# A nanobody against a bacterial methyltransferase

The surface this nanobody covers on its target, a bacterial class I SAM-dependent methyltransferase, is mostly loops, with prolines, valines and phenylalanines lying among charged side chains. All structures and binding outcomes here are computer predictions, not measurements.

Target sequence: MFKSILDAVMERRAGQLMEQVGSWLPTEGPVLDLGSGTGHLSARLERELRLEVVTADVSDLHVVGRPPVVIADGVLPFENETFSAALLFFMLAYPNDPAGVLSEAARVTRGPIIVVQSLHSGRFGYAWLRVREFVWTIVAFHVSKLLGYVPPQAEFTMHTRRFFTTWTLQREVASAGLRIRSRRERSVLPGRALVVAGWMLERDD

Starting nanobody: QVQLVESGGGLVQAGGSLRLSCAASGFTYDPVLTAWYRQAPGKEREWVAAIFTLGGTTKYADSVKGRFTISRDNAKNTVYLQMNSLKPEDTAVYYCYVIDTQPYWGQGTQVTVSA

In silico complex, binder last:
């Protein structure tokens, strides 16, 4: 029951992401899915677009597909310009150094870097994100208990460290030596208090 | 336990050929990527070639394009590096590099190309 609900939620999320930024994906891989989580997006990309997708994460949280390449010390074990694109979907709120993560993604990628991130404006959007993260933490905890799951060491690093505004995410992008080539944003709350921003990034000349 | 067995190195005359093998075992999942690196005496280790397991995409360093070919035998979980038209500059220890969920290095195999 809980697994099938998780699958439905993650498939719907993957579908929304595909609608919002799917046209930015290259026609040829390999593509990096950085912060791949449960693996549902990567599995969908492989199935529907026939792209080779390499998943990477700081810990193995996969539910579908294969386990990710586990990232140690913030360094990806790939050469420069290995991937045709990099996908950073809903993951920049977690690392200590988002600009460092973006810079490493840029190092290993020859094509676009596509970021999808929730952006808030003002205290109402911030409060909504805090409540949502609290609810999801409780749900994830109870699902883990029901499955007999022993929390991995990386659980302590899965806590959201920050929420972004447009300005604070732009600062991280600039610090990584990148610029925004295109953006597609979807409003989630009235008055754009919360948006889901899709940004296509490229190296800043 | 993960085990990488490299073979095929040796001494060869310039213009000759060698085939290196990297046999991988002990992985729960097929590797994502297998690559070859080389390190000549007194030089930094450099990347040579890579093959991605799922799509079979290959990549080569400019210095070896057209001379080296990387391939994979999925049934044996073995990756080959066919080295043709060898030059003295290709003399190095060649290392197998395999990523499944984390990276692994082989112990290396010596390739020596005499003038």
């Amino acid at each position: 029951m809980f697994k099938s609900i998780l699958d439905a939620v993650m498939e719907r999320r993957a579908g929304q992401l595909m609608e919002q930024v799917g046209s930015w994906l290259p026609t040829e891989g390999p593509v990096l899915d950085l912060g791949s989580g449960t693996g549902h997006l990567s599995a969908r990309l492989e199935r529907e677009l026939r792209l080779e997708v390499v998943t990477a994460d700081v810990s193995d949280l996969h539910v579908v597909g294969r386990p990710p390449v586990v990232i140690a010390d913030g360094v990806l074990p790939f050469e420069n310009e290995t991937f045709s694109a990099a996908l950073l979907f809903f993951m920049l709120a977690y690392p200590n150094d988002p600009a460092g993560v973006l810079s490493e993604a840029a190092r290993v990628t020859r094509g676009p870097i596509i970021v999808v991130q929730s952006l808030h404006s003002g205290r109402f959007g911030y409060a909504w994100l805090r409540v949502r993260e609290f609810v999801w933490t409780i749900v994830a905890f109870h699902v883990s208990k029901l499955l007999g799951y022993v929390p991995p060491q990386a659980e302590f690093t899965m806590h959201t460290r920050r929420f972004f505004t447009t300005w604070t995410l732009q600062r991280e992008v600039a610090s990584a030596g990148l610029r925004i080539r295109s953006r597609r944003e979807r409003s989630v709350l009235p008055g754009r208090a919360l948006v889901v921003a899709g940004w296509m990034l490229e190296r800043d000349d | 336990q993960v085990q990488l067995v490299e073979s095929g190195g040796g001494l060869v005359q310039a213009g000759g050929s060698l085939r290196l093998s990297c046999a991988a075992s002990g992985f729960t999942y097929d590797p994502v990527l297998t690559a070859w690196y080389r390190q000549a005496p007194g030089k930094e280790r450099e990347w040579v070639a890579a093959i991605f397991t799922l799509g079979g995409t290959t990549k080569y360093a400019d210095s070896v394009k057209g001379r080296f070919t990387i391939s994979r035998d999925n049934a044996k979980n073995t990756v080959y590096l066919q080295m043709n038209s060898l030059k003295p500059e290709d003399t190095a220890v060649y290392y197998c590099y395999v990523i499944d969920t984390q990276p692994y290095w082989g112990q290396g195999t010596q390739v020596t190309v005499s003038a």

Numbering runs sequentially along each chain and follows no antibody scheme. Each mutant is made from, and compared with, the best design so far, called the reference. Replacements are always in the nanobody.

## The CDR1 and CDR2 loops

Val32 rests on target Val54 and Arg66, and Phe52 on target Pro30, Glu52, Val54, Thr82 and Phe83. How does changing valine 32 to leucine and phenylalanine 52 to tyrosine affect binding?

Very negatively, the prediction says. No reliable pose emerges. Either larger side chain may crowd the interface.

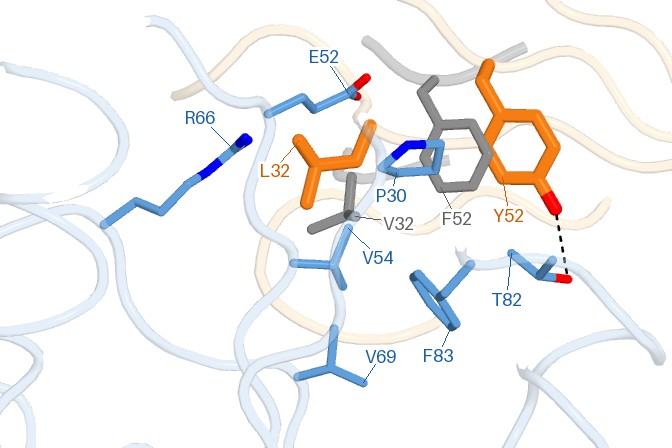
Valine 32 to leucine and phenylalanine 52 to tyrosine, old side chains gray and new orange, with target residues including Val54 and Phe83 blue. Here and below, any dashes link polar atoms that lie close in one sampled model; the text counts only contacts that most of the models share.

Tyr29 lies against target Arg66 and Pro67. Is the effect of tyrosine 29 to arginine positive, negative or null?

Strongly negative, as modelled. The binder's placement becomes uncertain, perhaps because the new charge repels target Arg66.

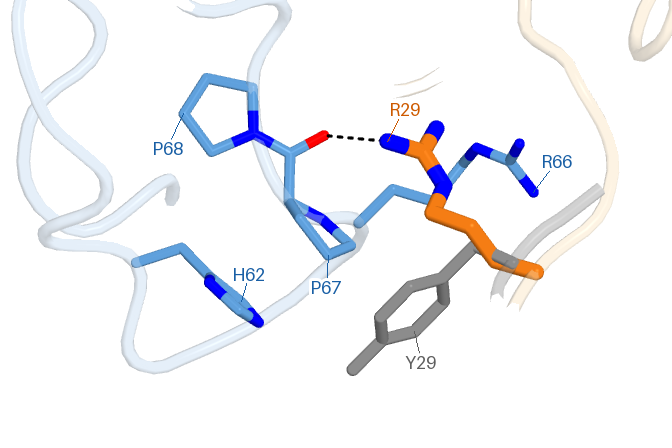
Tyrosine 29 to arginine, with target Arg66 and Pro67.

Thr57 touches target Pro30. Does threonine 57 to lysine make a poorer binder?

Yes, it is predicted to. Lysine keeps that contact and forms a salt bridge with target Glu28, but binder Leu54 and Gly55 lose their backbone hydrogen bonds to target Glu52, which apparently outweighs the gain.

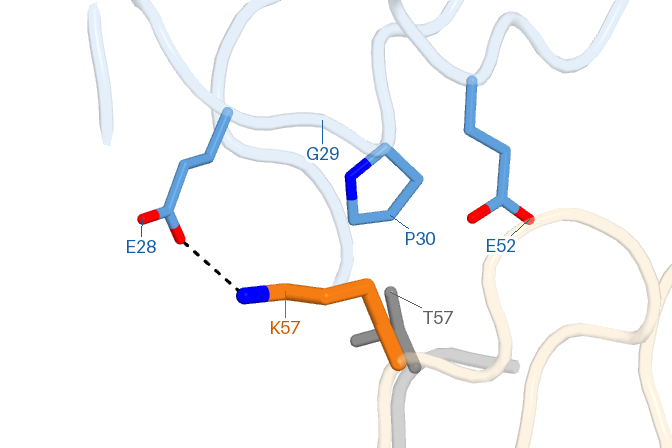
Threonine 57 to lysine, with target Glu28, Pro30 and Glu52.

Gly56 only grazes target Glu52. If built, would the glycine 56 to asparagine mutant beat the reference?

Probably not; they are predicted to be about even. Asparagine likewise makes little contact, and glycine stays.

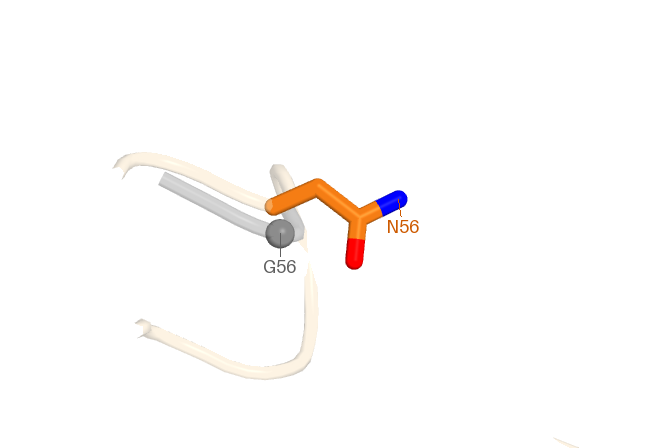
Glycine 56 to asparagine, with no target residue near enough to draw.

Phe52 sits in the patch around target Pro30, Val54 and Phe83. What is the impact of phenylalanine 52 to glutamate?

A large loss is expected. No convincing complex forms, plausibly because a charge replaces the ring's nonpolar packing right beside target Glu52.

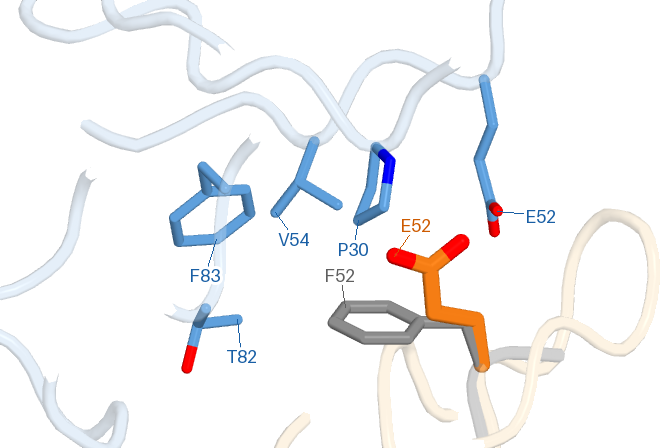
Phenylalanine 52 to glutamate, overlaid on the reference pose, with target Glu52 and Phe83.

## CDR3 and the contacts around target Glu52

Asp100 makes a backbone hydrogen bond to target Arg66. Is aspartate 100 to phenylalanine positive, negative or null for affinity?

Sharply negative, by computation. The ring merely brushes target Val69. Binder Val32 shifts from target Arg66 to Val69, and binder positions 30, 54 and 100 lose backbone hydrogen bonds. An acid here may help hold the target's arginine in place.

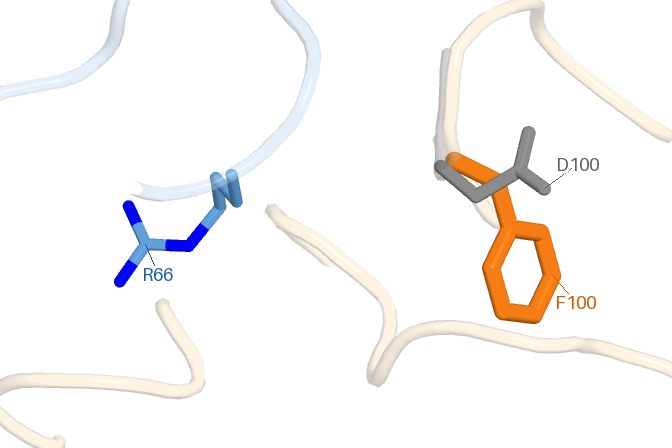
Aspartate 100 to phenylalanine, with target Arg66.

Phe52 touches target Glu52 as well as its nonpolar neighbours. Is the phenylalanine 52 to aspartate mutant a poorer binder?

Yes, far poorer in the prediction, with no dependable pose. A short acid presumably cannot fill the ring's place.

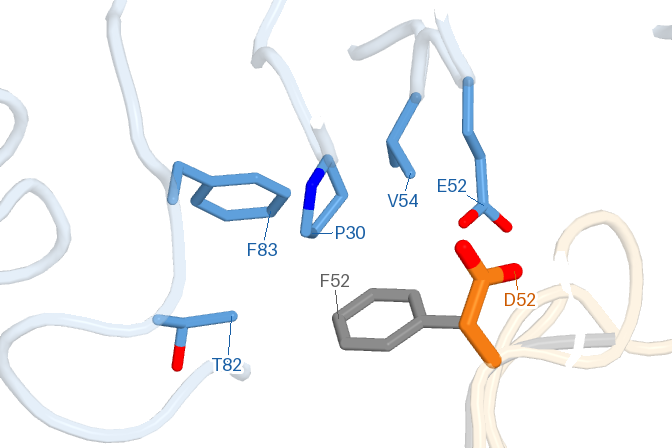
Phenylalanine 52 to aspartate, overlaid on the reference pose, with target Pro30 and Glu52.

Val32 contacts target Val54 and Arg66, while Leu54 leans on target Glu52. Would valine 32 to glutamate with leucine 54 to asparagine beat the reference?

Probably not; it is expected to fall far short. The pose is unresolved. Burying an acid against target Val54 could be costly, but the two effects cannot be separated.

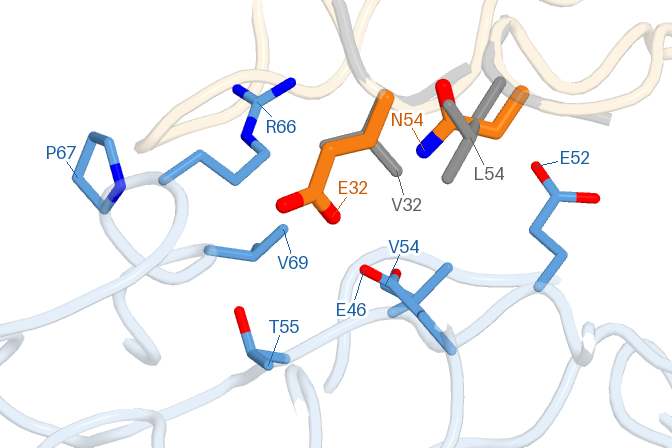
Valine 32 to glutamate and leucine 54 to asparagine, overlaid on the reference pose, with target Glu52, Val54 and Arg66.

Leu54 holds target Glu52 through packing and a backbone hydrogen bond. How does leucine 54 to arginine affect binding?

Positively, the prediction says, and this becomes the reference. Arginine keeps both contacts and adds a salt bridge to Glu46 on a target helix. Its long, positive side chain seems suited to this acidic spot.

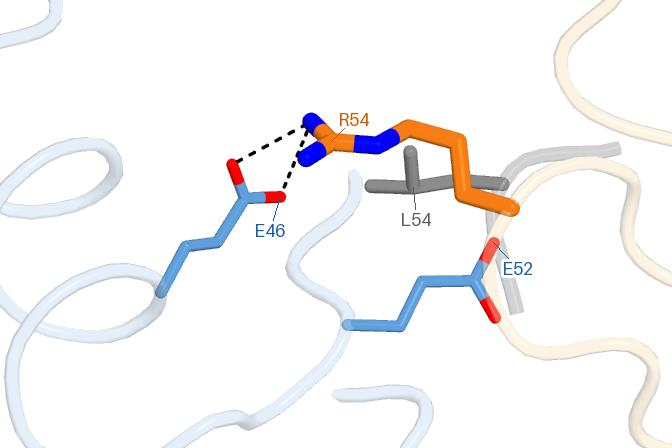
Leucine 54 to arginine, with target Glu46 and Glu52.

Pro103 rests against target Pro77. Is the effect of proline 103 to isoleucine positive, negative or null?

Negative, as modelled. The local contact survives, but binder Tyr37 loses its packing against target Glu79, and binder Arg54 its backbone bond to target Glu52. Proline's rigidity may help seat the nanobody.

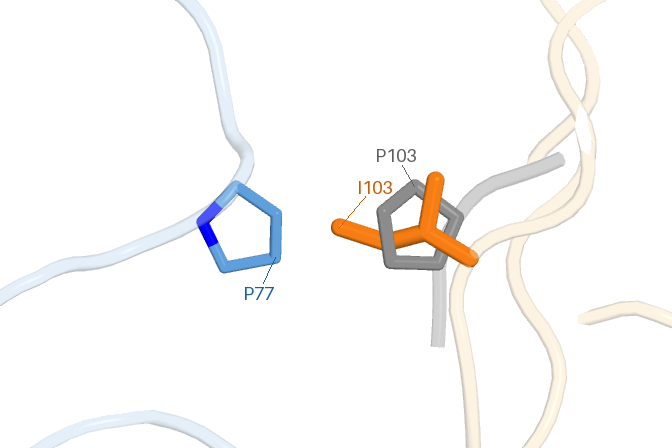
Proline 103 to isoleucine, with target Pro77.

Phe52 occupies the patch by target Phe83, and Gly55 makes a backbone bond to target Glu52. Does phenylalanine 52 to tyrosine with glycine 55 to asparagine give a poorer binder?

Yes, much poorer by prediction, and without a credible pose. Both mutants carrying Tyr52 fare badly, casting suspicion on its hydroxyl, though neither isolates it.

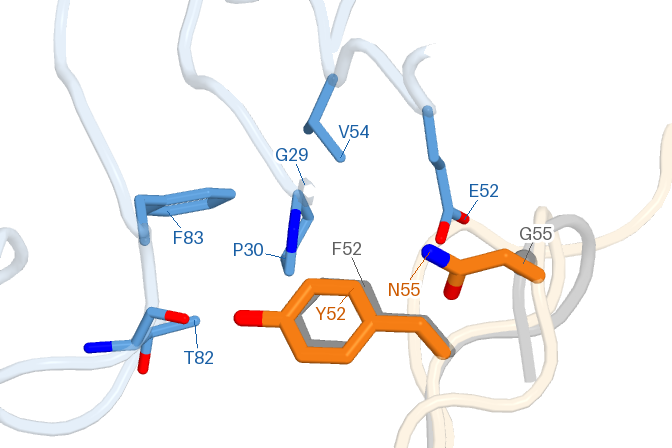
Phenylalanine 52 to tyrosine and glycine 55 to asparagine, overlaid on the reference pose, with target Glu52 and Phe83.

## The target loops around Arg66 and Glu52

Tyr29 covers target Arg66 and Pro67. If made, would tyrosine 29 to aspartate outdo the reference?

Probably not; its computed binding is weaker. Aspartate touches only the proline and forms no salt bridge, suggesting that the ring's reach matters more than an opposite charge.

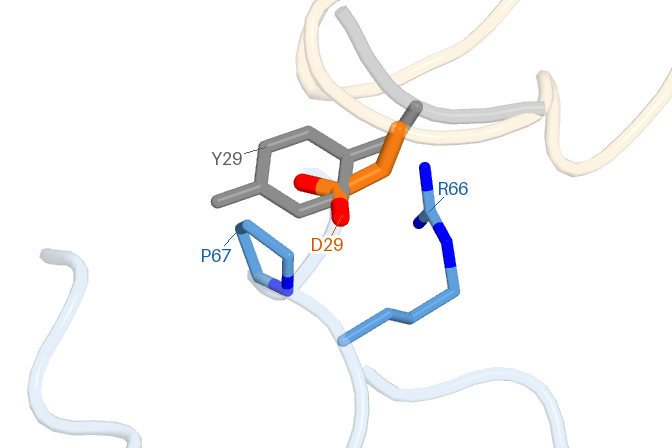
Tyrosine 29 to aspartate, with target Arg66 and Pro67.

Gly55 offers target Glu52 only a backbone hydrogen bond. What is the impact of glycine 55 to tyrosine?

A gain is predicted, and Tyr55 joins Arg54 in the reference. The ring lies against target Arg50 and Glu52, and binder Arg54 now also packs against target Glu46. The added surface seems to outweigh losing the glycine's bond, binder Thr57's contact with target Pro30, and binder Lys59's bond to the target Glu81 backbone.

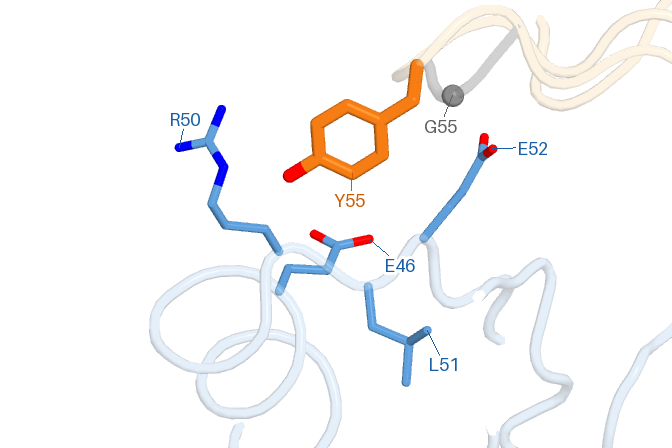
Glycine 55 to tyrosine, with target Arg50, Leu51 and Glu52.

Asp100 bonds to target Arg66, while Thr101 touches target Pro67 and pairs backbones with target Val70. Is aspartate 100 to lysine with threonine 101 to valine positive, negative or null?

Heavily negative, by computation, with no settled pose. Lysine may repel target Arg66, although losing threonine's hydroxyl could also matter.

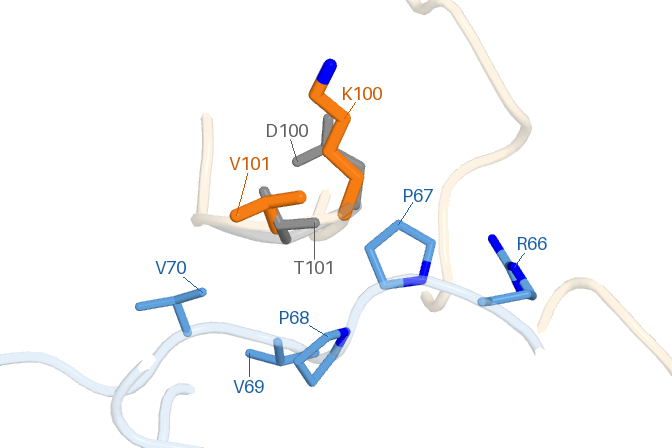
Aspartate 100 to lysine and threonine 101 to valine, with target Arg66 through Val70.

Asp30 makes a backbone hydrogen bond to target Arg66. Is the aspartate 30 to leucine mutant a poorer binder?

No, it is modelled as roughly equivalent, and aspartate stays. The bond persists, presumably because it needs only the backbone.

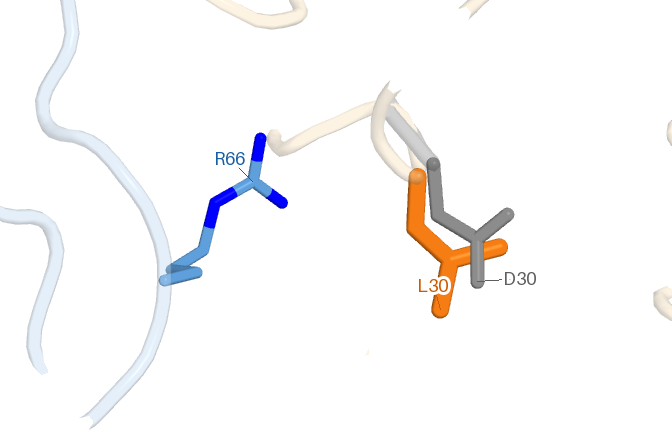
Aspartate 30 to leucine, with target Arg66.

Lys59 now touches target Thr82, and Asp100 bonds to target Arg66. Would lysine 59 to phenylalanine with aspartate 100 to glutamate beat the reference?

Yes, it is expected to, and both are carried forward. Phe59 settles on target Pro30 and Glu100 keeps the backbone bond, though binder Val32 loses contact with target Arg66. Nonpolar packing may help, as may removing a positive charge that starts out near target Arg110, but neither replacement can be credited alone.

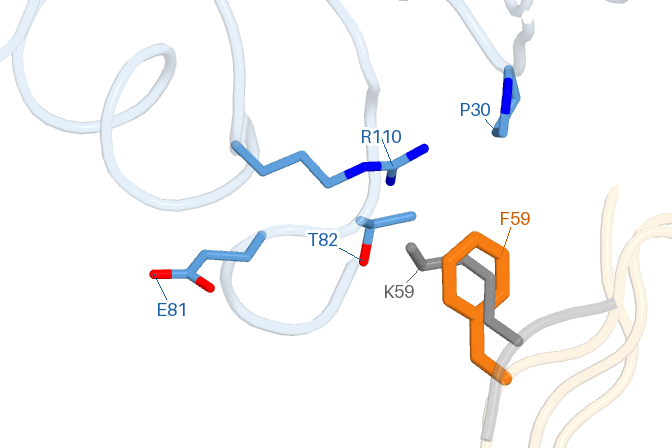
Lysine 59 to phenylalanine, with target Pro30, Thr82 and Arg110.

Tyr29 meets target Arg66 and Pro67, and Tyr55 now spans target Arg50, Leu51 and Glu52. How does changing tyrosine 29 to phenylalanine and tyrosine 55 to asparagine affect binding?

Very negatively, the prediction says, leaving no trustworthy pose. Losing the ring at 55 is a plausible cause, but the hydroxyl at 29 may count too.

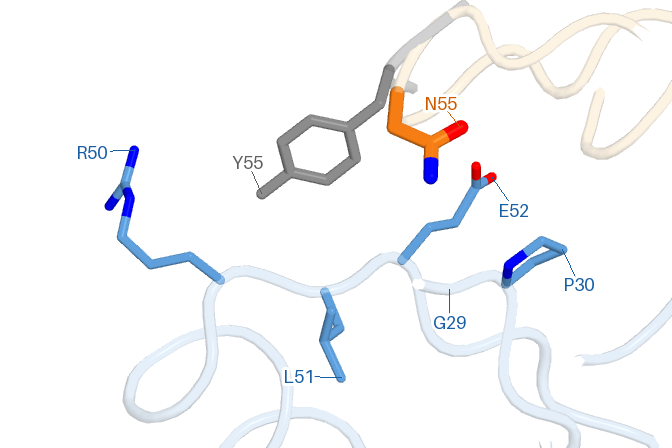
Tyrosine 55 to asparagine, overlaid on the reference pose, with target Arg50, Leu51 and Glu52.

Phe52 fills the patch around target Val54, and Tyr55 lies along target Arg50 to Glu52. Is phenylalanine 52 to threonine with tyrosine 55 to phenylalanine positive, negative or null?

Strongly negative, as modelled. Phe55 keeps the ring's contacts and adds a backbone bond to target Glu52. Thr52 touches and hydrogen-bonds only that glutamate, and binder Leu33 loses contact with target Phe78. The vacated patch is the likelier cause.

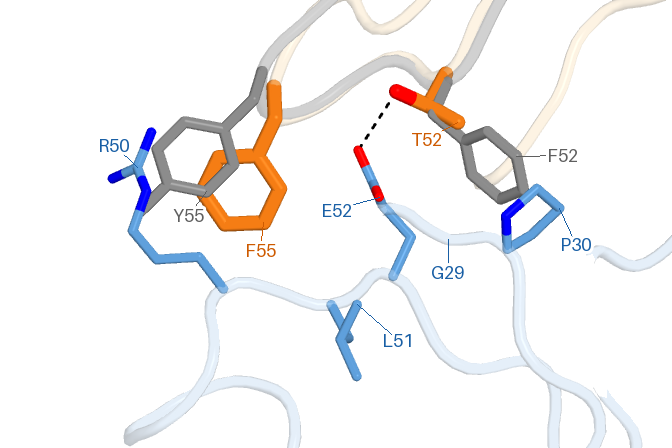
Phenylalanine 52 to threonine and tyrosine 55 to phenylalanine, the old binder overlaid on the new pose, with target Pro30, Arg50 and Glu52.

## The whole interface

The best design, predicted to bind far better than the start, carries leucine 54 to arginine, glycine 55 to tyrosine, lysine 59 to phenylalanine and aspartate 100 to glutamate.

Its sequence: QVQLVESGGGLVQAGGSLRLSCAASGFTYDPVLTAWYRQAPGKEREWVAAIFTRYGTTFYADSVKGRFTISRDNAKNTVYLQMNSLKPEDTAVYYCYVIETQPYWGQGTQVTVSA

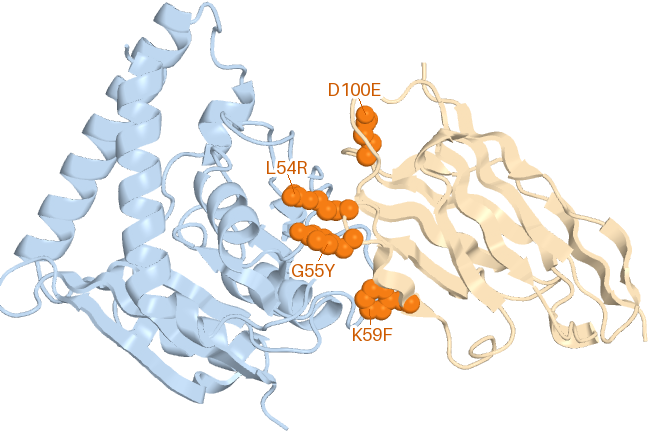
The final complex, target pale blue and binder pale orange, with changed side chains as orange spheres.

The predictions favor a CDR2 built around Phe52 on the target's largely nonpolar patch, with arginine at 54 reaching target Glu46, a ring at 55 along target Arg50 to Glu52, and possibly another at 59 on target Pro30. Near target Arg66 they favor tyrosine at 29 and an acid at 100. Binder Val32, Ile99 and Pro103 supply nonpolar packing, Tyr97 and Thr101 bond to the target backbone, and framework Tyr37 and Trp47 hold target Glu79. Binder positions 30 and 56 each tolerate the one replacement tried.

The predictions argue against replacing Phe52 or Pro103, putting a charge at 29, removing the acid at 100, or gaining a peripheral salt bridge at the expense of backbone hydrogen bonds.